A glutamine sits in a short loop between a helix and a strand of the target, a WGR domain-containing protein from Vibrio. The binder, an antibody Fv, covers this loop and the surface around it. All structures and outcomes here are computed predictions, with no experimental confirmation.

Target sequence, possibly one domain of the protein: MPRSDLDGLDISTIKFKMYHCNDNGSNKLWGYTCLGADTLVVYGAKGQKLNFYRKTHQSELLARNYIDKKVKEKMKKQYQFTQINCFSKNELRFATP

Starting binder: VH: QVQLQESGPGLVKPSETLSLTCTVSGFPIEYNWWHWVRQAPGKGLEWLGVIPSKDLTTYNTPFTSRLTISVDTSKNQFSLKLSSVTAADTAVYYCARSLLRALDHWGQGTLVTVSS VL: EIVLTQSPDFQSVTPKEKVTITCRASQSVGSYLHWYQQKPDQSPKLLIKHASTLESGIPSRFSGSGSGTDFTLTINSLEAEDAATYYCQQGNNFPRTFGQGTKLEIK

Binder residues are marked HC (heavy chain) or LC (light chain), and unmarked residues, such as that glutamine, Gln78, are the target's. Numbering runs sequentially along each chain. Each variant is made from the best design so far, the incumbent, and compared with it.

## Variant 1: LC 92 and 96

LC Asn92 has no stable target contact, while LC Arg96 hydrogen-bonds to Gln78. Is predicted binding worse after LC p.Asn92Lys and LC p.Arg96Tyr than in the starting design?

No, it is better, and both substitutions are carried forward. LC Tyr96 keeps the bond to Gln78, and the backbone of LC Lys92 also bonds to it. HC Tyr31 shifts from Tyr19 and Val71 onto Phe81, and HC Phe27 leaves Thr82. A fuller grip on Gln78 may explain the gain, though neither substitution is tested alone.

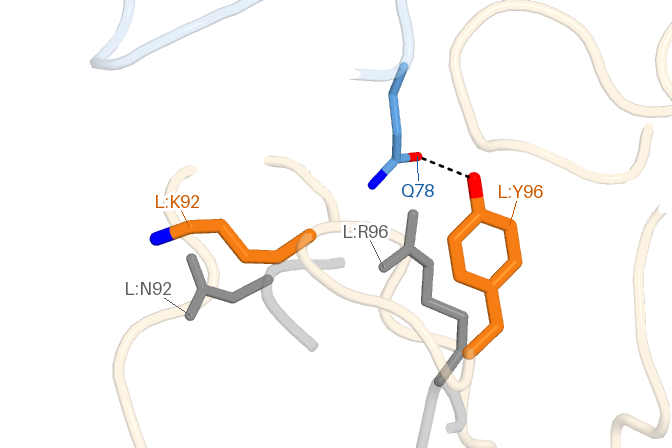
LC p.Arg96Tyr and LC p.Asn92Lys beside Gln78, with old side chains gray, new ones orange and target residues blue. Dashes in these pictures mark polar contacts in a single prediction; the description keeps to bonds found in a majority of the models.

## Variant 2: HC 98

HC Ser98, in CDR-H3, bonds to Gln80 through its backbone. Were the binder to carry HC p.Ser98Gln, how would it fare?

Likely worse than the incumbent, which stays. The variant cannot be placed reliably on the target. A longer side chain may crowd the loop and pull its backbone away from Gln80.

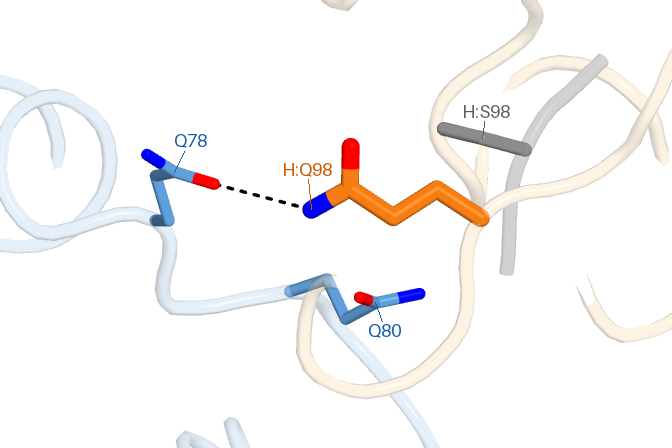
HC p.Ser98Gln beside Gln78 and Gln80.

## Variant 3: HC 52 and 101, LC 31

HC Pro52 grazes Met75, HC Arg101 rests against Gln78, and LC Ser31 brushes Asn22. Which way does predicted binding move with HC p.Pro52Tyr, HC p.Arg101Glu and LC p.Ser31Phe?

Sharply downward, so the incumbent stands. No dependable binding arrangement emerges. The charge reversal could be responsible, as could the aromatic rings introduced where small residues sat.

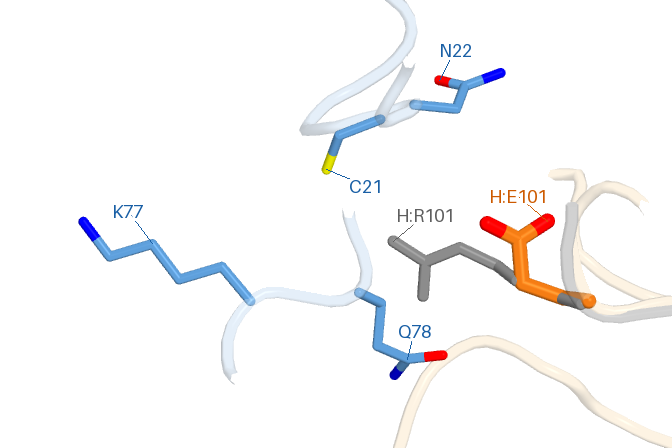
HC p.Arg101Glu, overlaid on the incumbent's pose, with Cys21, Asn22, Lys77 and Gln78.

## Variant 4: HC 56, LC 93

HC Leu56 lies against Met75 and Lys76 of the target helix, and LC Asn93 just reaches Gln78. Is a variant with HC p.Leu56Thr and LC p.Asn93Arg worth pursuing for binding?

No, it is predicted to bind far worse and is dropped. Its position on the target is uncertain. Threonine may cover the helix's nonpolar surface poorly, or arginine may disturb the binder loop around Gln78.

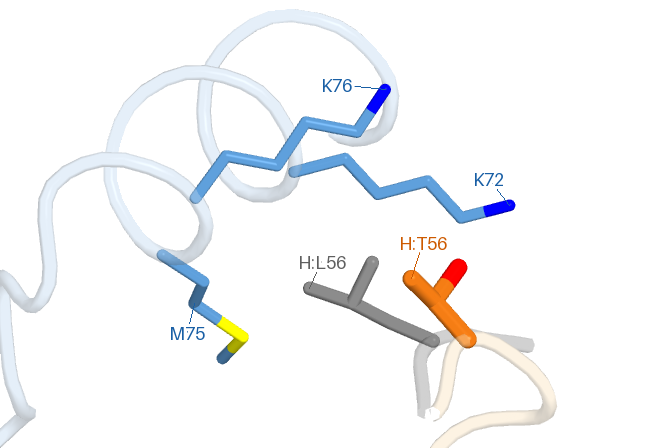
HC p.Leu56Thr, overlaid on the incumbent's pose, with Lys72, Met75 and Lys76.

## Variant 5: HC 53 and 101, LC 32

HC Ser53 contacts Met75, and HC Arg101 contacts Gln78. LC Tyr32 leans on Asn22 and hydrogen-bonds to the backbone of Asn22 and Asp23. How does predicted affinity change with HC p.Ser53Arg, HC p.Arg101Met and LC p.Tyr32Arg?

It falls steeply, and nothing is kept. With several contacts altered together and no trustworthy complex to inspect, the cause remains open.

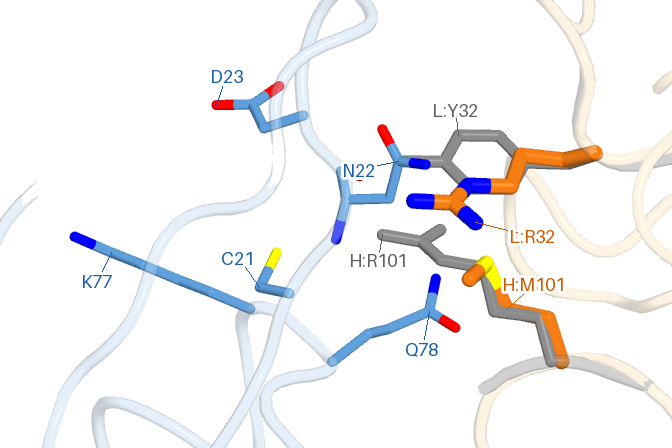
LC p.Tyr32Arg and HC p.Arg101Met, overlaid on the incumbent's pose, with Asn22, Asp23 and Gln78.

## Variant 6: HC 101, LC 93 and 94

HC Arg101 and LC Phe94 press against Gln78, which LC Asn93 only skims. Do HC p.Arg101Asn, LC p.Asn93His and LC p.Phe94Leu give better affinity than the incumbent has?

No, predicted affinity is much poorer, and the incumbent remains. The new contacts are unresolved, but smaller side chains at HC 101 and LC 94 plausibly leave Gln78 less enclosed.

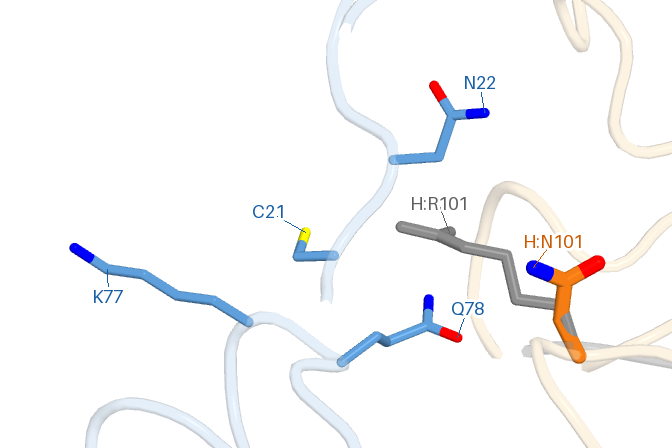
HC p.Arg101Asn, overlaid on the incumbent's pose, with Cys21, Asn22, Lys77 and Gln78.

## Variant 7: LC 32

LC Tyr32 bonds to the target backbone at Asn22 and Asp23. Is the binder worse than the incumbent after LC p.Tyr32Arg alone?

Yes, it is predicted to bind far worse and is set aside. No reliable complex is found. Although Asp23 offers an opposite charge, arginine may be too long to fit here. This substitution could by itself account for the loss in variant 5.

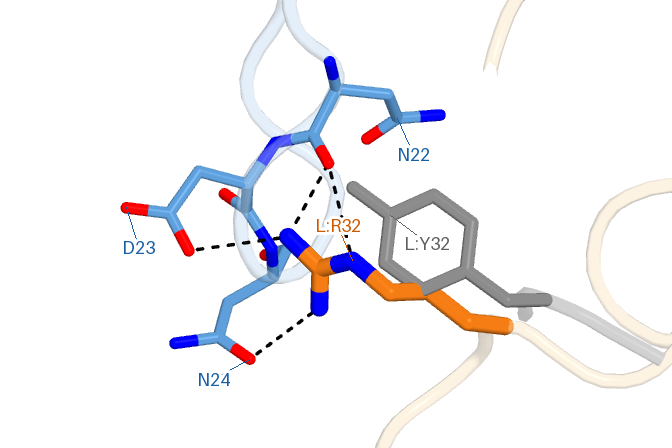
LC p.Tyr32Arg beside Asn22, Asp23 and Asn24.

## Variant 8: HC 101, LC 32 and 94

HC Arg101 and LC Phe94 flank Gln78, while LC Tyr32 meets Asn22 and Asp23. How would a binder carrying HC p.Arg101Phe, LC p.Tyr32Trp and LC p.Phe94Leu fare?

Likely far worse than the incumbent, which holds. The variant's placement is unclear. Tryptophan may be too bulky beside Asn22, but either change around Gln78 could also contribute.

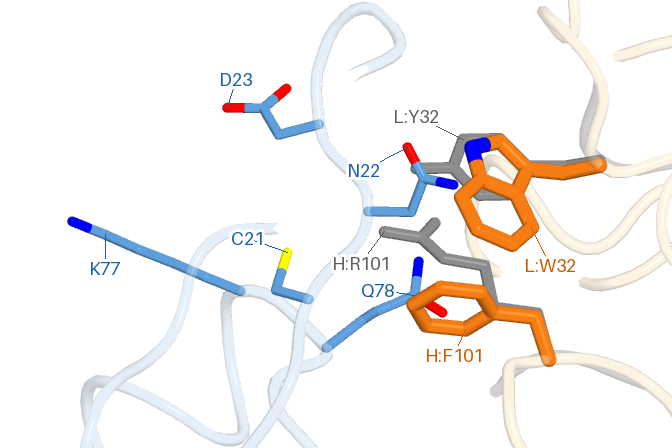
LC p.Tyr32Trp and HC p.Arg101Phe, overlaid on the incumbent's pose, with Asn22, Asp23 and Gln78.

## Variant 9: HC 33, LC 92

HC Trp33 spans Met75, Gln78 and Gln80, and the backbone of LC Lys92 bonds to Gln78. In which direction do HC p.Trp33Phe and LC p.Lys92Asn move predicted binding?

Far downward, and neither is retained. The prediction settles on no clear pose. Phenylalanine probably cannot cover the same surface as tryptophan, and restoring LC Asn92 may undo part of variant 1's gain.

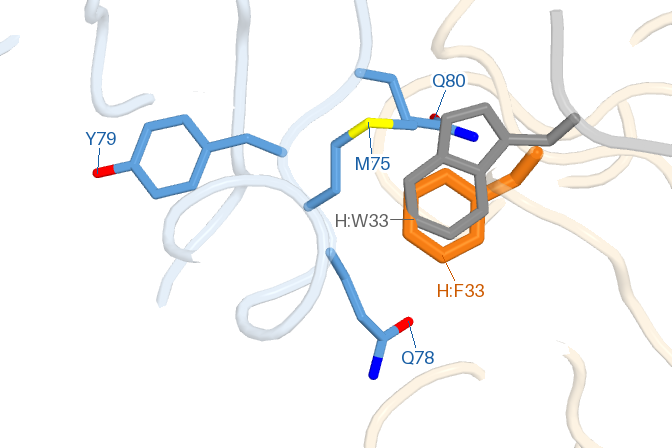
HC p.Trp33Phe beside Met75, Gln78, Tyr79 and Gln80.

## Variant 10: LC 32

LC Tyr32 still lies against Asn22 and bonds to the backbone there and at Asp23. Does LC p.Tyr32Asn give better affinity than the incumbent has?

Yes, predicted affinity is far better, and this variant becomes the incumbent. LC Asn32 makes only light contact with Asn22, Asp23 and Asn24. However, LC Lys92 gains a salt bridge to Asp23, and the backbone of LC Gly91 gains a hydrogen bond to Gln78. The smaller residue seems to let its neighbours approach the target, so a side chain with good contacts of its own can still be in the way.

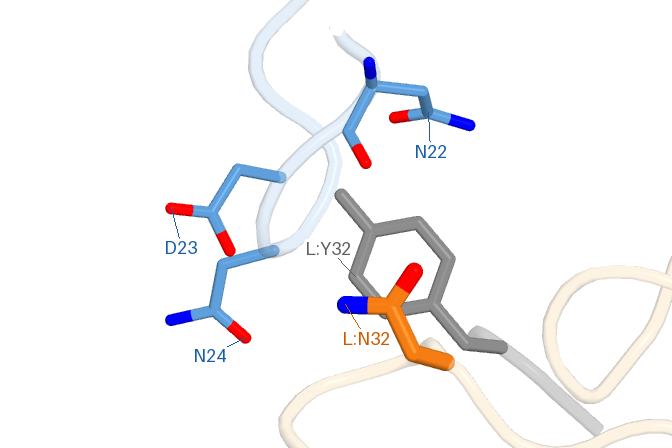
LC p.Tyr32Asn beside Asn22, Asp23 and Asn24.

## Variant 11: LC 30

LC Gly30 grazes Asn24. What happens to predicted affinity with LC p.Gly30Glu?

It holds about steady, and the incumbent is kept. LC Glu30 rests on Asn24 and bonds to its backbone, but brings a negative charge close to Asp23. LC Ser31 also loses its bond to the backbone of Gly25. The gains and costs appear to cancel.

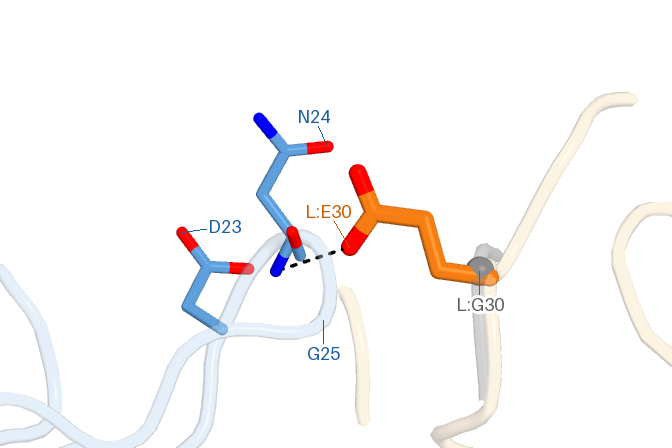
LC p.Gly30Glu beside Asp23, Asn24 and Gly25.

## Variant 12: HC 31 and 56, LC 30

HC Tyr31 sits against Phe81, HC Leu56 covers Met75 and Lys76, and LC Gly30 brushes Asn24. Do HC p.Tyr31Arg, HC p.Leu56Ile and LC p.Gly30Ser improve on the incumbent's affinity?

No, predicted affinity is far poorer, and all are discarded. HC Arg31 still touches Phe81, while HC Ile56 keeps Met75 but loses Lys76. New hydrogen bonds join LC Ser30 to the Asn24 backbone, HC Asn32 to Gln80, and HC Arg101 to the Lys77 backbone, and HC Leu100 reaches Cys21. These contacts do not explain so large a loss. Arginine's positive charge may suit this lysine-rich site poorly, or the lost helix contact may matter.

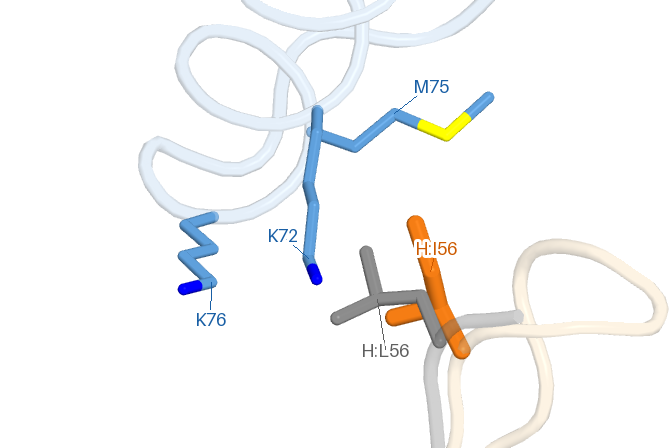
HC p.Leu56Ile beside Lys72, Met75 and Lys76.

## Variant 13: HC 101

In the incumbent, HC Arg101 lies along Gln78 and hydrogen-bonds to the backbone of Asn22. Is the binder worse after HC p.Arg101Ser?

Yes, it is predicted to bind far worse, so arginine stays. The variant has no well-defined pose. Serine is presumably too short to bridge these separate stretches of the target. Losing this arginine may therefore also contribute to the outcomes of variants 3, 5, 6 and 8.

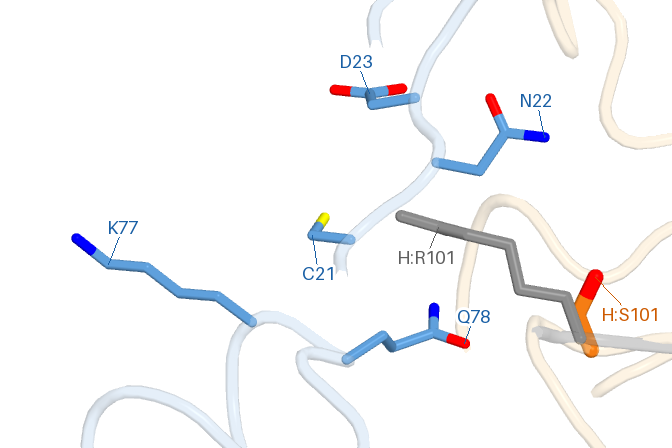
HC p.Arg101Ser, overlaid on the incumbent's pose, with Asn22, Asp23 and Gln78.

## Variant 14: HC 31, 58 and 99

HC Tyr31 contacts Phe81, HC Thr58 has no lasting target contact, and HC Leu99 skims Gln80. How would the binder fare with HC p.Tyr31Glu, HC p.Thr58Tyr and HC p.Leu99Tyr?

Likely better than the incumbent, which it replaces. HC Glu31 stays against Phe81, HC Tyr58 just reaches Lys76, and HC Tyr99 settles on Thr82. The backbone of HC Asp55 gains a bond to Lys72. Glutamate may complement the site's lysines, such as Lys17, and the tyrosines may widen the contact surface, but their shares cannot be separated.

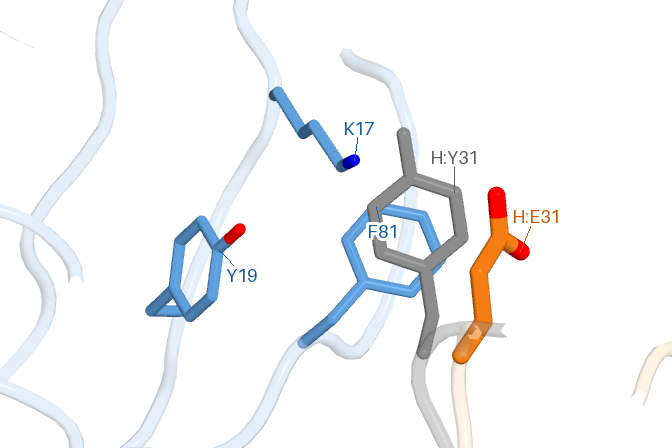
HC p.Tyr31Glu beside Lys17, Tyr19 and Phe81.

## Variant 15: HC 58, LC 30 and 32

HC Tyr58 grazes Lys76, LC Gly30 brushes Asn24, and LC Asn32 now hydrogen-bonds to Asp23. Which way does predicted binding go with HC p.Tyr58Phe, LC p.Gly30Leu and LC p.Asn32Asp?

Downward, leaving the incumbent in place. HC Phe58 and LC Leu30 make fuller contact with Lys76 and Asn24, respectively, but LC Asp32 faces the like charge of Asp23. HC Arg101 loses its bond to the Asn22 backbone, and LC Lys92 loses its salt bridge to Asp23. Repulsion is a likely cause, though it is not isolated.

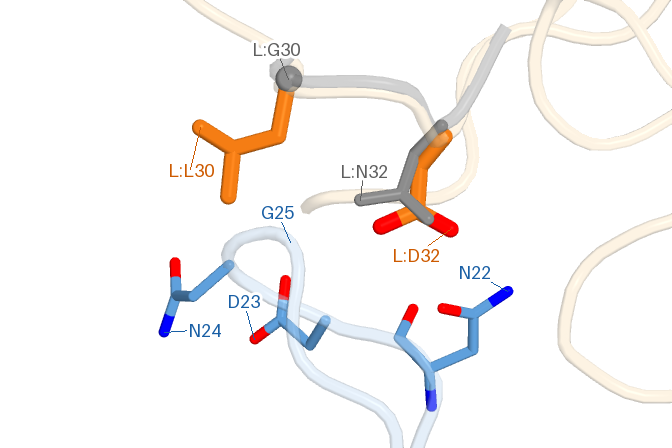
LC p.Asn32Asp and LC p.Gly30Leu beside Asn22, Asp23, Asn24 and Gly25.

## What the predictions favor

Variant 14 is the best overall and is predicted to bind far better than the start, with a confidently modelled interface. It carries LC p.Asn92Lys, LC p.Arg96Tyr, LC p.Tyr32Asn, HC p.Tyr31Glu, HC p.Thr58Tyr and HC p.Leu99Tyr.

Final binder: VH: QVQLQESGPGLVKPSETLSLTCTVSGFPIEENWWHWVRQAPGKGLEWLGVIPSKDLTYYNTPFTSRLTISVDTSKNQFSLKLSSVTAADTAVYYCARSYLRALDHWGQGTLVTVSS VL: EIVLTQSPDFQSVTPKEKVTITCRASQSVGSNLHWYQQKPDQSPKLLIKHASTLESGIPSRFSGSGSGTDFTLTINSLEAEDAATYYCQQGKNFPYTFGQGTKLEIK

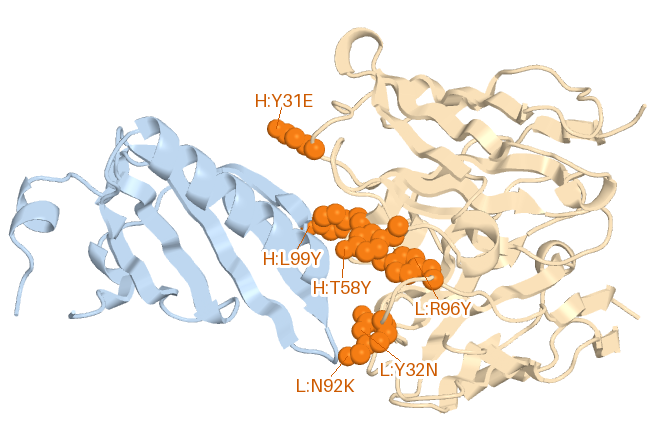
The whole final complex, with the target pale blue, the binder pale orange and side chains that differ from the start as orange spheres.

The predictions favor enclosing Gln78 with HC Trp33, HC Arg101 and LC Phe94, while LC Tyr96 and the backbones of LC Gly91 and LC Lys92 supply hydrogen bonds. At Asp23, they favor long, positive partners, HC Arg101 and LC Lys92, which both form salt bridges in the final design, beside a compact, neutral, polar LC Asn32.

Along the helix, the favored design sets a large aromatic at HC 33 against Met75 and leucine at HC 56 against Met75 and Lys76. Along the strand, the backbones of the small HC Ser98 and of HC Leu100 bond to Gln80, acidic HC Glu31 meets Phe81, and aromatic HC Tyr99 meets Thr82.

Single substitutions argue against shortening HC Arg101 to serine, enlarging HC Ser98 to glutamine, or placing arginine at LC 32. Combined substitutions suggest, less firmly, avoiding negative charge at LC 32, positive charge at HC 31, beta-branched residues at HC 56, and smaller side chains at HC 33 and LC 94.